The target is a Rieske domain-containing protein from Bacillales.

Target sequence: MQEVVCQKDDLQPGEMMESTFGRHSIVVCRSSNGEYYAFMNRCIHQGAPLSKGKLCGAPEPTDNVGEYNFVKEGDILRCPWHGREFDITNKGCMLANEKLKLKDFKVMVEEDNVIVYK

Starting binder: QSPEAYKLRSELNNDPILYSLYYKTHMLVDEDDEAYDLYERLMRAIDNGDKKGMKKVLKEIKDFLKRIQ

Predicted starting complex, target first:
């Protein structure tokens, strides 16, 4: 089963949108490097609609005292209800507990179509 | 969301056994029609603040997961 879920230009890097794949509500995300990802639009924590959250980054300390780099800007999906964070470029794995992940879908881009596969 | 729905979500999330039932079912929704139906019924019961409904569906989920393991 495959389905066009959006067009390439429906999202800029760091954006996400709600879409559908068959009977499933999904969230389609475009990462900071322009790649597309799709997950079930229900957070594994308490079922929050992930599309109402935010794509953000995470701070990383530097070798200099008091300095931080923000890494993975636009690549971390933050749940709207309780701020659970998931790495969209790593199959939706939860940052705080790597044993948990979002339900992900295979995504390909063909011409201007973003396509999700079962 | 209503105060009742919030309480049910917290109950599910704070009990490791109940959360395991929820998580395992959620991960199967695109592969198994029974998992999809159970998950949707569970979420509907929670969203409606229906504690009796939630408990009934969680029991059905437990039985379902036993059958497929």
């Amino acid at each position: 089963m495959q389905e066009v879920v959006c067009q390439k230009d429906d999202l800029q890097p760091g954006e996400m949108m709600e879409s559908t794949f068959g009977r499933h509500s999904i969230v389609v995300c475009r990462s900071s490097n322009g790649e597309y990802y799709a997950f079930m639009n229900r957070c594994i924590h308490q079922g929050a609609p992930l599309s109402k959250g935010k794509l953000c980054g995470a701070p990383e300390p530097t070798d200099n005292v008091g300095e931080y780099n923000f890494v993975k800007e636009g690549d971390i999906l933050r749940c709207p209800w309780h701020g659970r964070e998931f790495d969209i470029t790593n199959k939706g794995c939860m940052l705080a507990n790597e044993k948990l992940k979002l339900k992900d879908f295979k995504v390909m881009v063909e011409e201007d179509n973003v396509i999700v596969y079962k | 969301q209503s105060p009742e729905a919030y309480k049910l979500r917290s109950e599910l999330n704070n009990d490791p056994i109940l959360y395991s039932l929820y998580y395992k079912t959620h991960m199967l929704v695109d592969e198994d029609d029974e998992a999809y139906d159970l998950y949707e019924r569970l979420m509907r019961a929670i969203d409606n603040g229906d504690k009796k409904g939630m408990k009934k569906v969680l029991k059905e989920i437990k039985d379902f997961l036993k059958r497929i393991q």

Every structure and binding outcome here is a computational prediction, and none has been measured.

We begin with Asp30→Ser in the binder's second helix, which is predicted to bind more tightly than the starting design. The aspartate lies against the target's His24, Lys103 and Phe105 and forms a salt bridge with Lys103. Serine gives up that bridge but stays against both rings and keeps a backbone hydrogen bond to target Lys118. Perhaps a small, neutral side chain is easier to bury here than a charge. This mutant becomes our working design.

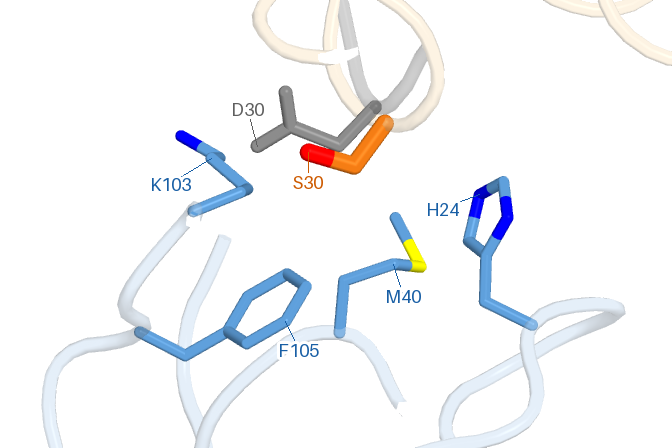
Asp30→Ser beside target His24, Met40, Lys103 and Phe105, with the old side chain gray, the new one orange and target residues blue. In every panel, a dashed line is a polar contact in that particular model; only those that persist from model to model count as bonds in the text.

With Tyr23→Leu and Asp37→Thr, predicted binding is reduced, and we keep the working design. Tyr23, in the second helix, touches target Ile44 and Leu100 and hydrogen-bonds to the backbone of Lys101. Leucine retains only Ile44. Asp37, in the third helix, merely grazes target Arg23, so the tyrosine is the likelier loss, though the pair cannot be separated.

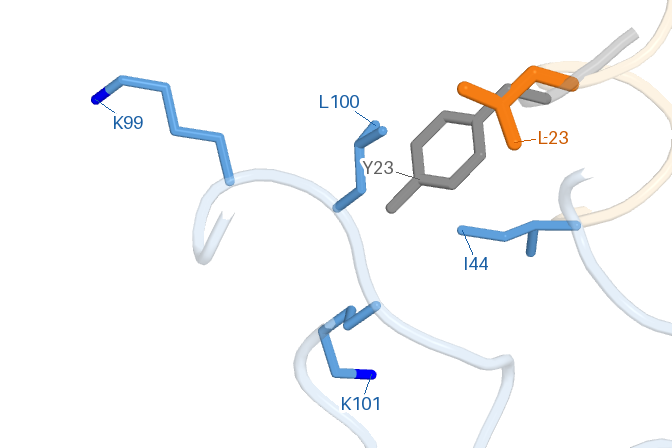
Tyr23→Leu with target Ile44, Lys99, Leu100 and Lys101.

Arg9→Trp with Ile46→Leu likely makes the binder much tighter. In the first helix, Arg9 touches target Gln46 and Trp81. Tryptophan lies along the loop of His45, Gln46 and Gly47, preserving a hydrogen bond to the Gln46 backbone, while the binder's Gln1 and Tyr6 gain contacts with Gln46. Binder position 46, in the third helix, has no steady contact either way. A broad ring covering the loop is a plausible explanation, but neither mutation is tried alone. Both go into the working design.

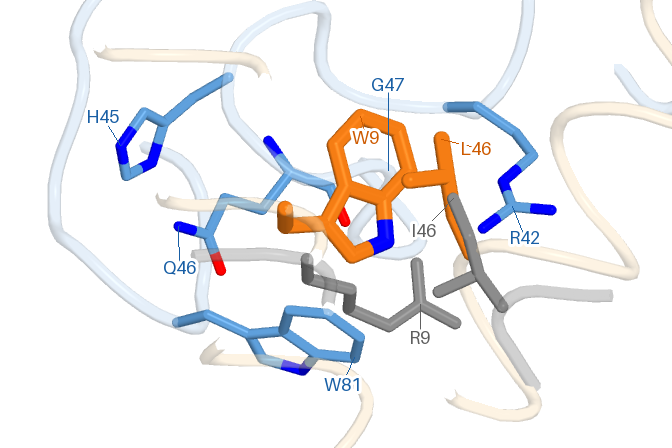
Arg9→Trp and Ile46→Leu with target Arg42, His45, Gln46, Gly47 and Trp81.

Asp47→Tyr, compared with this new working design, gives looser modelled binding and is dropped. The aspartate, in the third helix, forms a salt bridge with target Arg42, whereas tyrosine finds no steady partner. The binder's Gln1 and Tyr6 also lose their contacts, so the cost may lie in how the binder sits more than in the bridge itself.

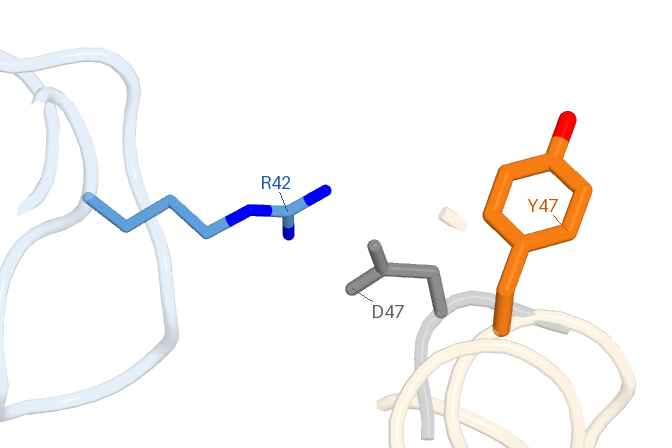
Asp47→Tyr with target Arg42.

After His26→Ile and Ser30→Ile, both in the second helix, binding is predicted to weaken, so neither stays. His26 rests on target Met40, while isoleucine only brushes Ile44 and Lys103. Ile30 remains against target His24 and Phe105 but cannot supply the hydrogen bond that Ser30 makes to Lys103 in the working design. The first helix also loses hydrogen bonds to target His45 and Gln46. Either mutation could be responsible.

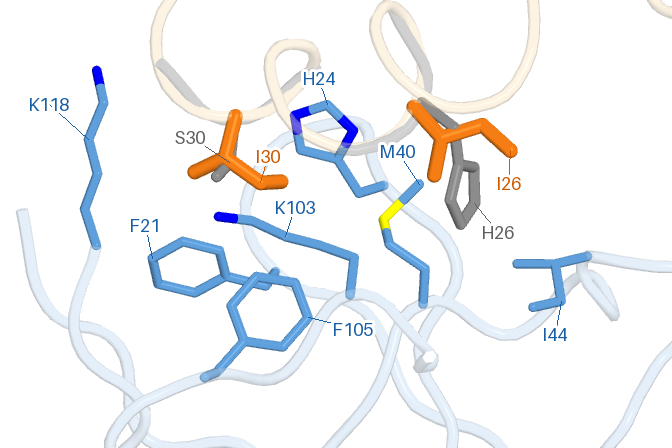
Ser30→Ile and His26→Ile with target Phe21, His24, Met40, Ile44, Lys103, Phe105 and Lys118.

Asn13→Lys with Ser30→Leu likely makes a far looser binder, and we set it aside. Asn13, in the first helix, hydrogen-bonds to target His45 and Gln46. Lysine touches both without those bonds. Leu30 reaches as far as target Phe21, yet neighbouring contacts in the first helix lose their hydrogen bonds to Gln46. Extra hydrophobic contact apparently does not make up for the lost polar network.

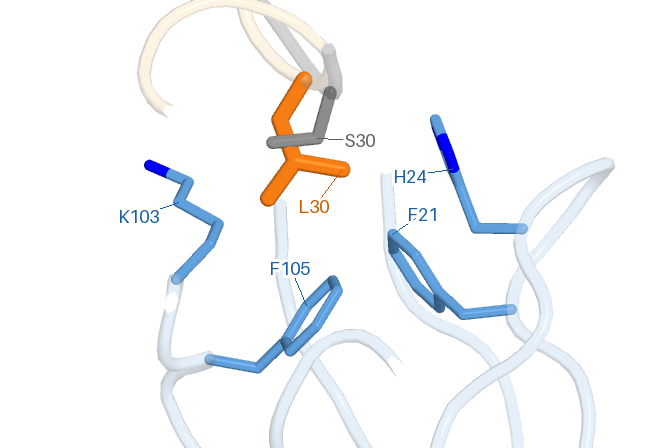
Ser30→Leu with target Phe21, His24, Lys103 and Phe105.

Tyr23→Glu, this time a single mutation, produces much looser predicted binding and is discarded. The contact with target Leu100 and the hydrogen bond to the Lys101 backbone both go, and glutamate hardly reaches Lys99. Despite the nearby lysines, this site seems to favor a large ring over a negative charge.

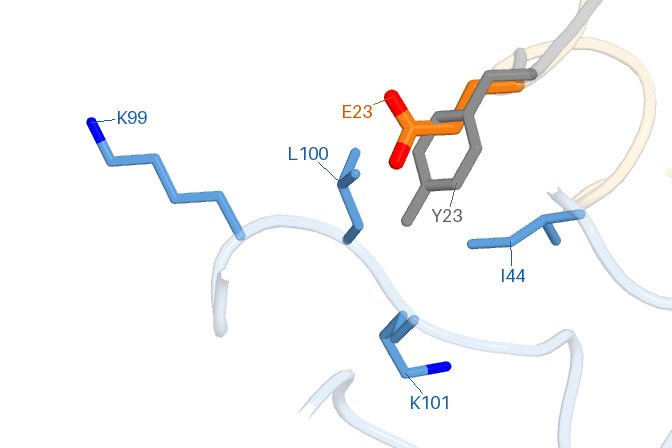
Tyr23→Glu with target Ile44, Lys99, Leu100 and Lys101.

Following Trp9→Ser, computed binding falls sharply, so tryptophan stays. Serine touches only target Gln46, giving up His45, Gly47 and the backbone hydrogen bond. The binder's Gln1 and Tyr6 let go of Gln46 too. This supports the idea that a large side chain here anchors the first helix.

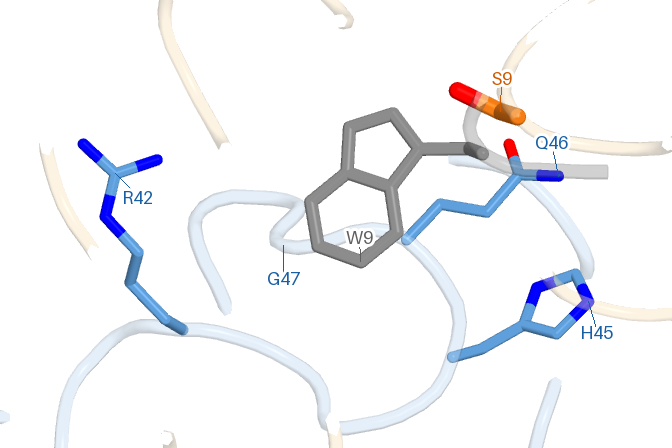
Trp9→Ser with target Arg42, His45, Gln46 and Gly47.

Asp47→Glu likely leaves the binder neither tighter nor looser, and we retain aspartate. Glutamate has the same charge but makes no steady contact with the target. The salt bridge to Arg42 therefore looks dispensable, and its loss alone probably does not explain the earlier tyrosine mutant.

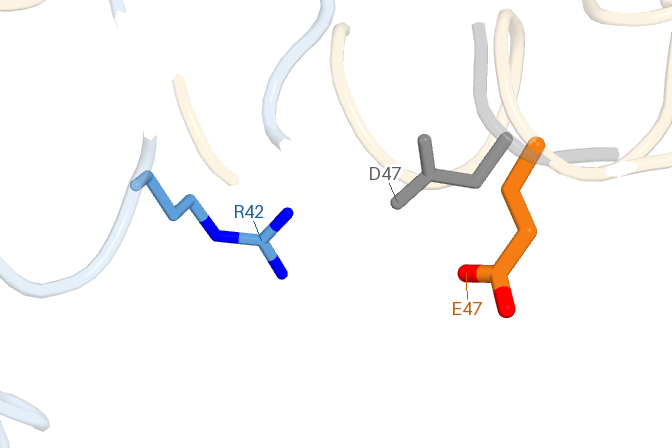
Asp47→Glu with target Arg42.

Tyr39→Val, in the third helix, gives far looser modelled binding and is not kept. Tyrosine only skims target Met40 and Arg42, and valine has no steady contact, so the local change does not explain the size of the effect. More distant contacts vanish, including the bond from binder Asn13 to target His45. The ring may help hold the binder's helices in position.

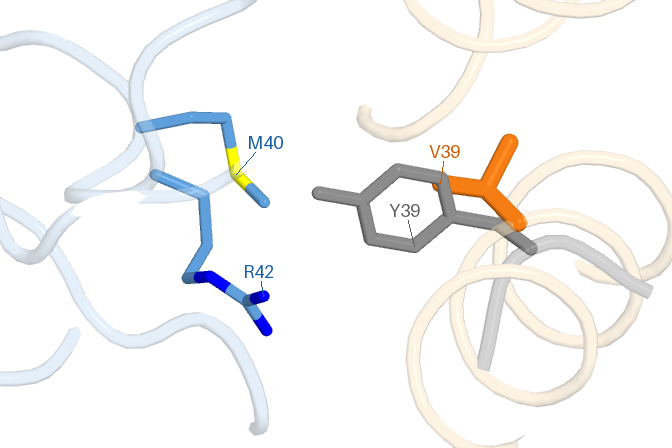
Tyr39→Val with target Met40 and Arg42.

With Tyr36→Phe, also in the third helix, predicted binding is essentially unchanged, and the working design stands. Either ring lies against target Arg23 and His24, suggesting that the hydroxyl adds little.

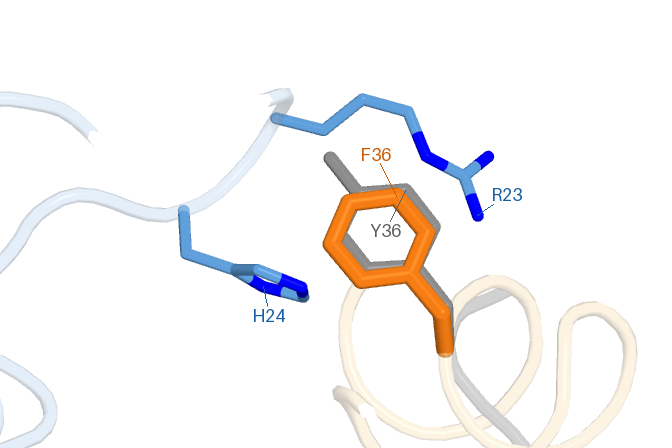
Tyr36→Phe with target Arg23 and His24.

Tyr23→Trp with Asp47→Asn is expected to bind about as well as the working design, which we keep. Tryptophan preserves the contact with target Leu100 and the hydrogen bond to the Lys101 backbone, and it adds Ile44. Like tyrosine, it is a ring bearing a hydrogen-bond donor. Asn47 loses the bridge to target Arg42, which binder Glu40 picks up. The mutations could both be neutral, or could offset each other.

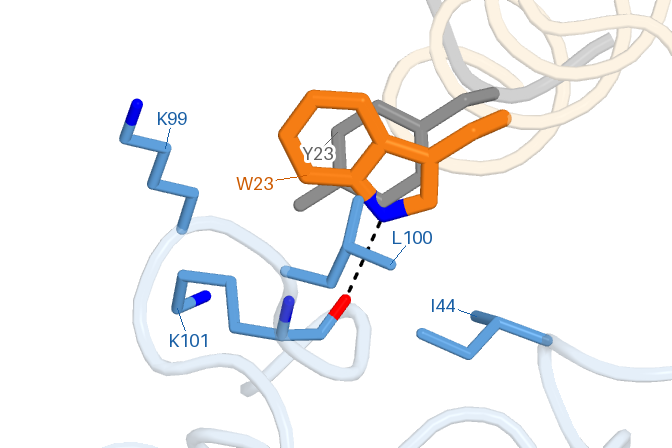
Tyr23→Trp with target Ile44, Lys99, Leu100 and Lys101.

Met43→Val, in the third helix, produces equivalent predicted binding and is not adopted. Methionine lies against target Arg42, which the shorter valine scarcely reaches. Binder Tyr39 moves into contact with that arginine and may compensate.

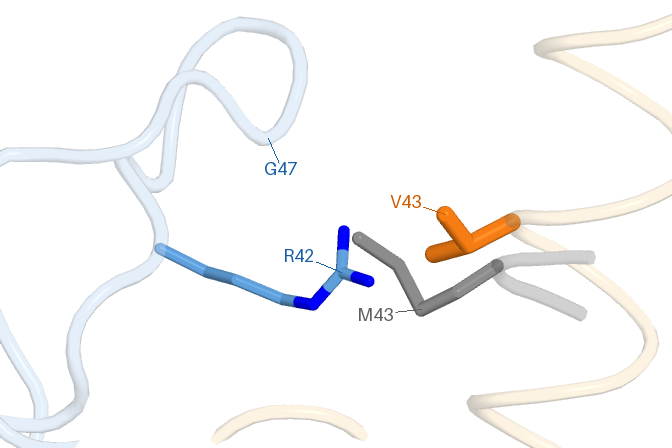
Met43→Val with target Arg42 and Gly47.

After Met27→Ile and Tyr36→Glu, modelled binding is reduced, and we keep neither. Met27, in the second helix, rests against target Leu102 and Lys103. Isoleucine shifts toward Lys101 and makes a backbone hydrogen bond to Lys103. Glu36 gains a salt bridge with target Arg23 and a hydrogen bond to His24, but binder Ser30 leaves His24 and Phe105. The new polar contacts seem not to repay the lost packing, though we cannot assign that to one mutation.

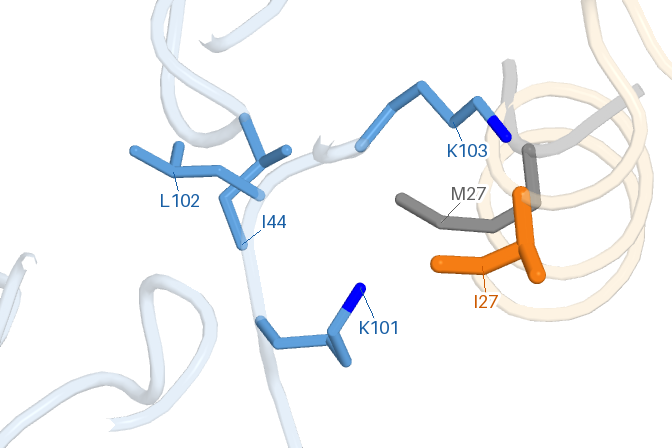
Met27→Ile with target Ile44, Lys101, Leu102 and Lys103.

Asp33→Leu likely makes the binder much looser, so aspartate remains. In the third helix, Asp33 forms a salt bridge with target Arg23, and uncharged leucine only grazes it. Binder Ser30 also loses contact with target His24. This bridge appears to matter far more than the one at position 47.

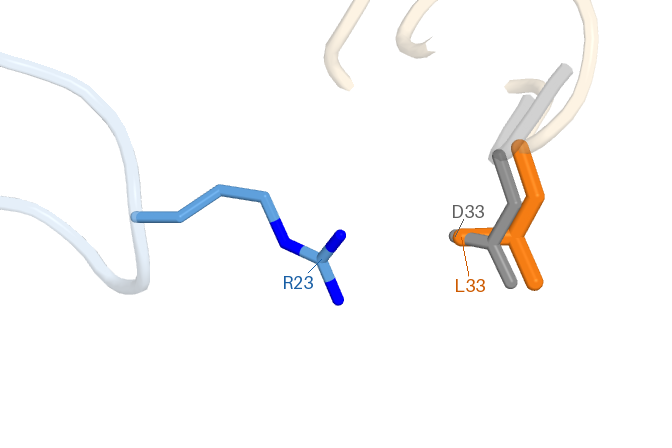
Asp33→Leu with target Arg23.

Asn13→Ser with Asp33→Gln gives far looser computed binding and is dropped. Serine keeps a hydrogen bond to target Gln46 but loses those to His45. Glutamine is polar but neutral, and it makes only fleeting contact with target Arg23. Losing the charge fits the leucine result, although the shorter side chain at 13 may contribute as well.

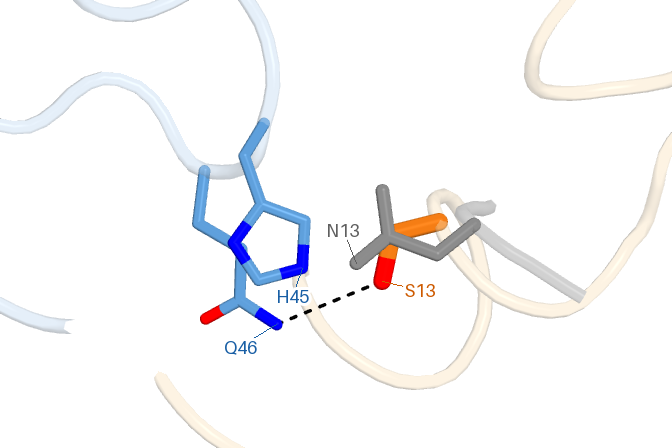
Asn13→Ser with target His45 and Gln46.

With Met43→Ile, predicted binding is about the same, and methionine stays. Like valine, isoleucine only brushes target Arg42 while binder Tyr39 comes into contact with it. The position seems tolerant of these hydrophobic replacements.

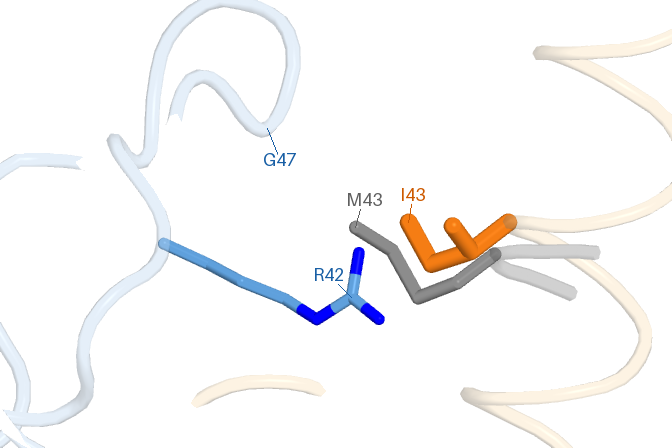
Met43→Ile with target Arg42 and Gly47.

The best design overall carries Asp30→Ser, Arg9→Trp and Ile46→Leu. It is predicted to bind far more tightly than the starting design, and its interface is modelled with confidence.

Final binder: QSPEAYKLWSELNNDPILYSLYYKTHMLVSEDDEAYDLYERLMRALDNGDKKGMKKVLKEIKDFLKRIQ

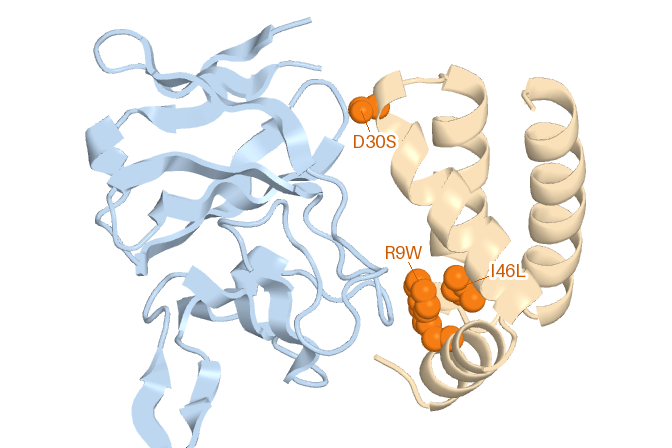
The whole final complex, with the target pale blue, the binder pale orange and the side chains that differ from the start as orange spheres.

So what does this target want? Along its loop from His45 to Gly47, the predictions favor tryptophan at binder position 9 and, on the evidence of paired mutations, a hydrogen-bonding asparagine at 13. Beside target Leu100 and Lys101, they favor an aromatic ring with a donor at binder position 23. Against target His24 and Phe105, they favor a small, neutral serine at 30, and opposite target Arg23, a negatively charged aspartate at 33. Binder Tyr39 is worth keeping despite its light contact. There is more freedom at binder position 36, where either tyrosine or phenylalanine serves, at 43, which accepts valine or isoleucine, and at 47, where the salt bridge seems optional.

The predictions argue against shrinking Trp9 or Tyr39, putting an acid at 23, removing the charge at 33 and placing tyrosine at 47. Larger hydrophobic residues at 30 also fare poorly, though they appear only alongside other mutations.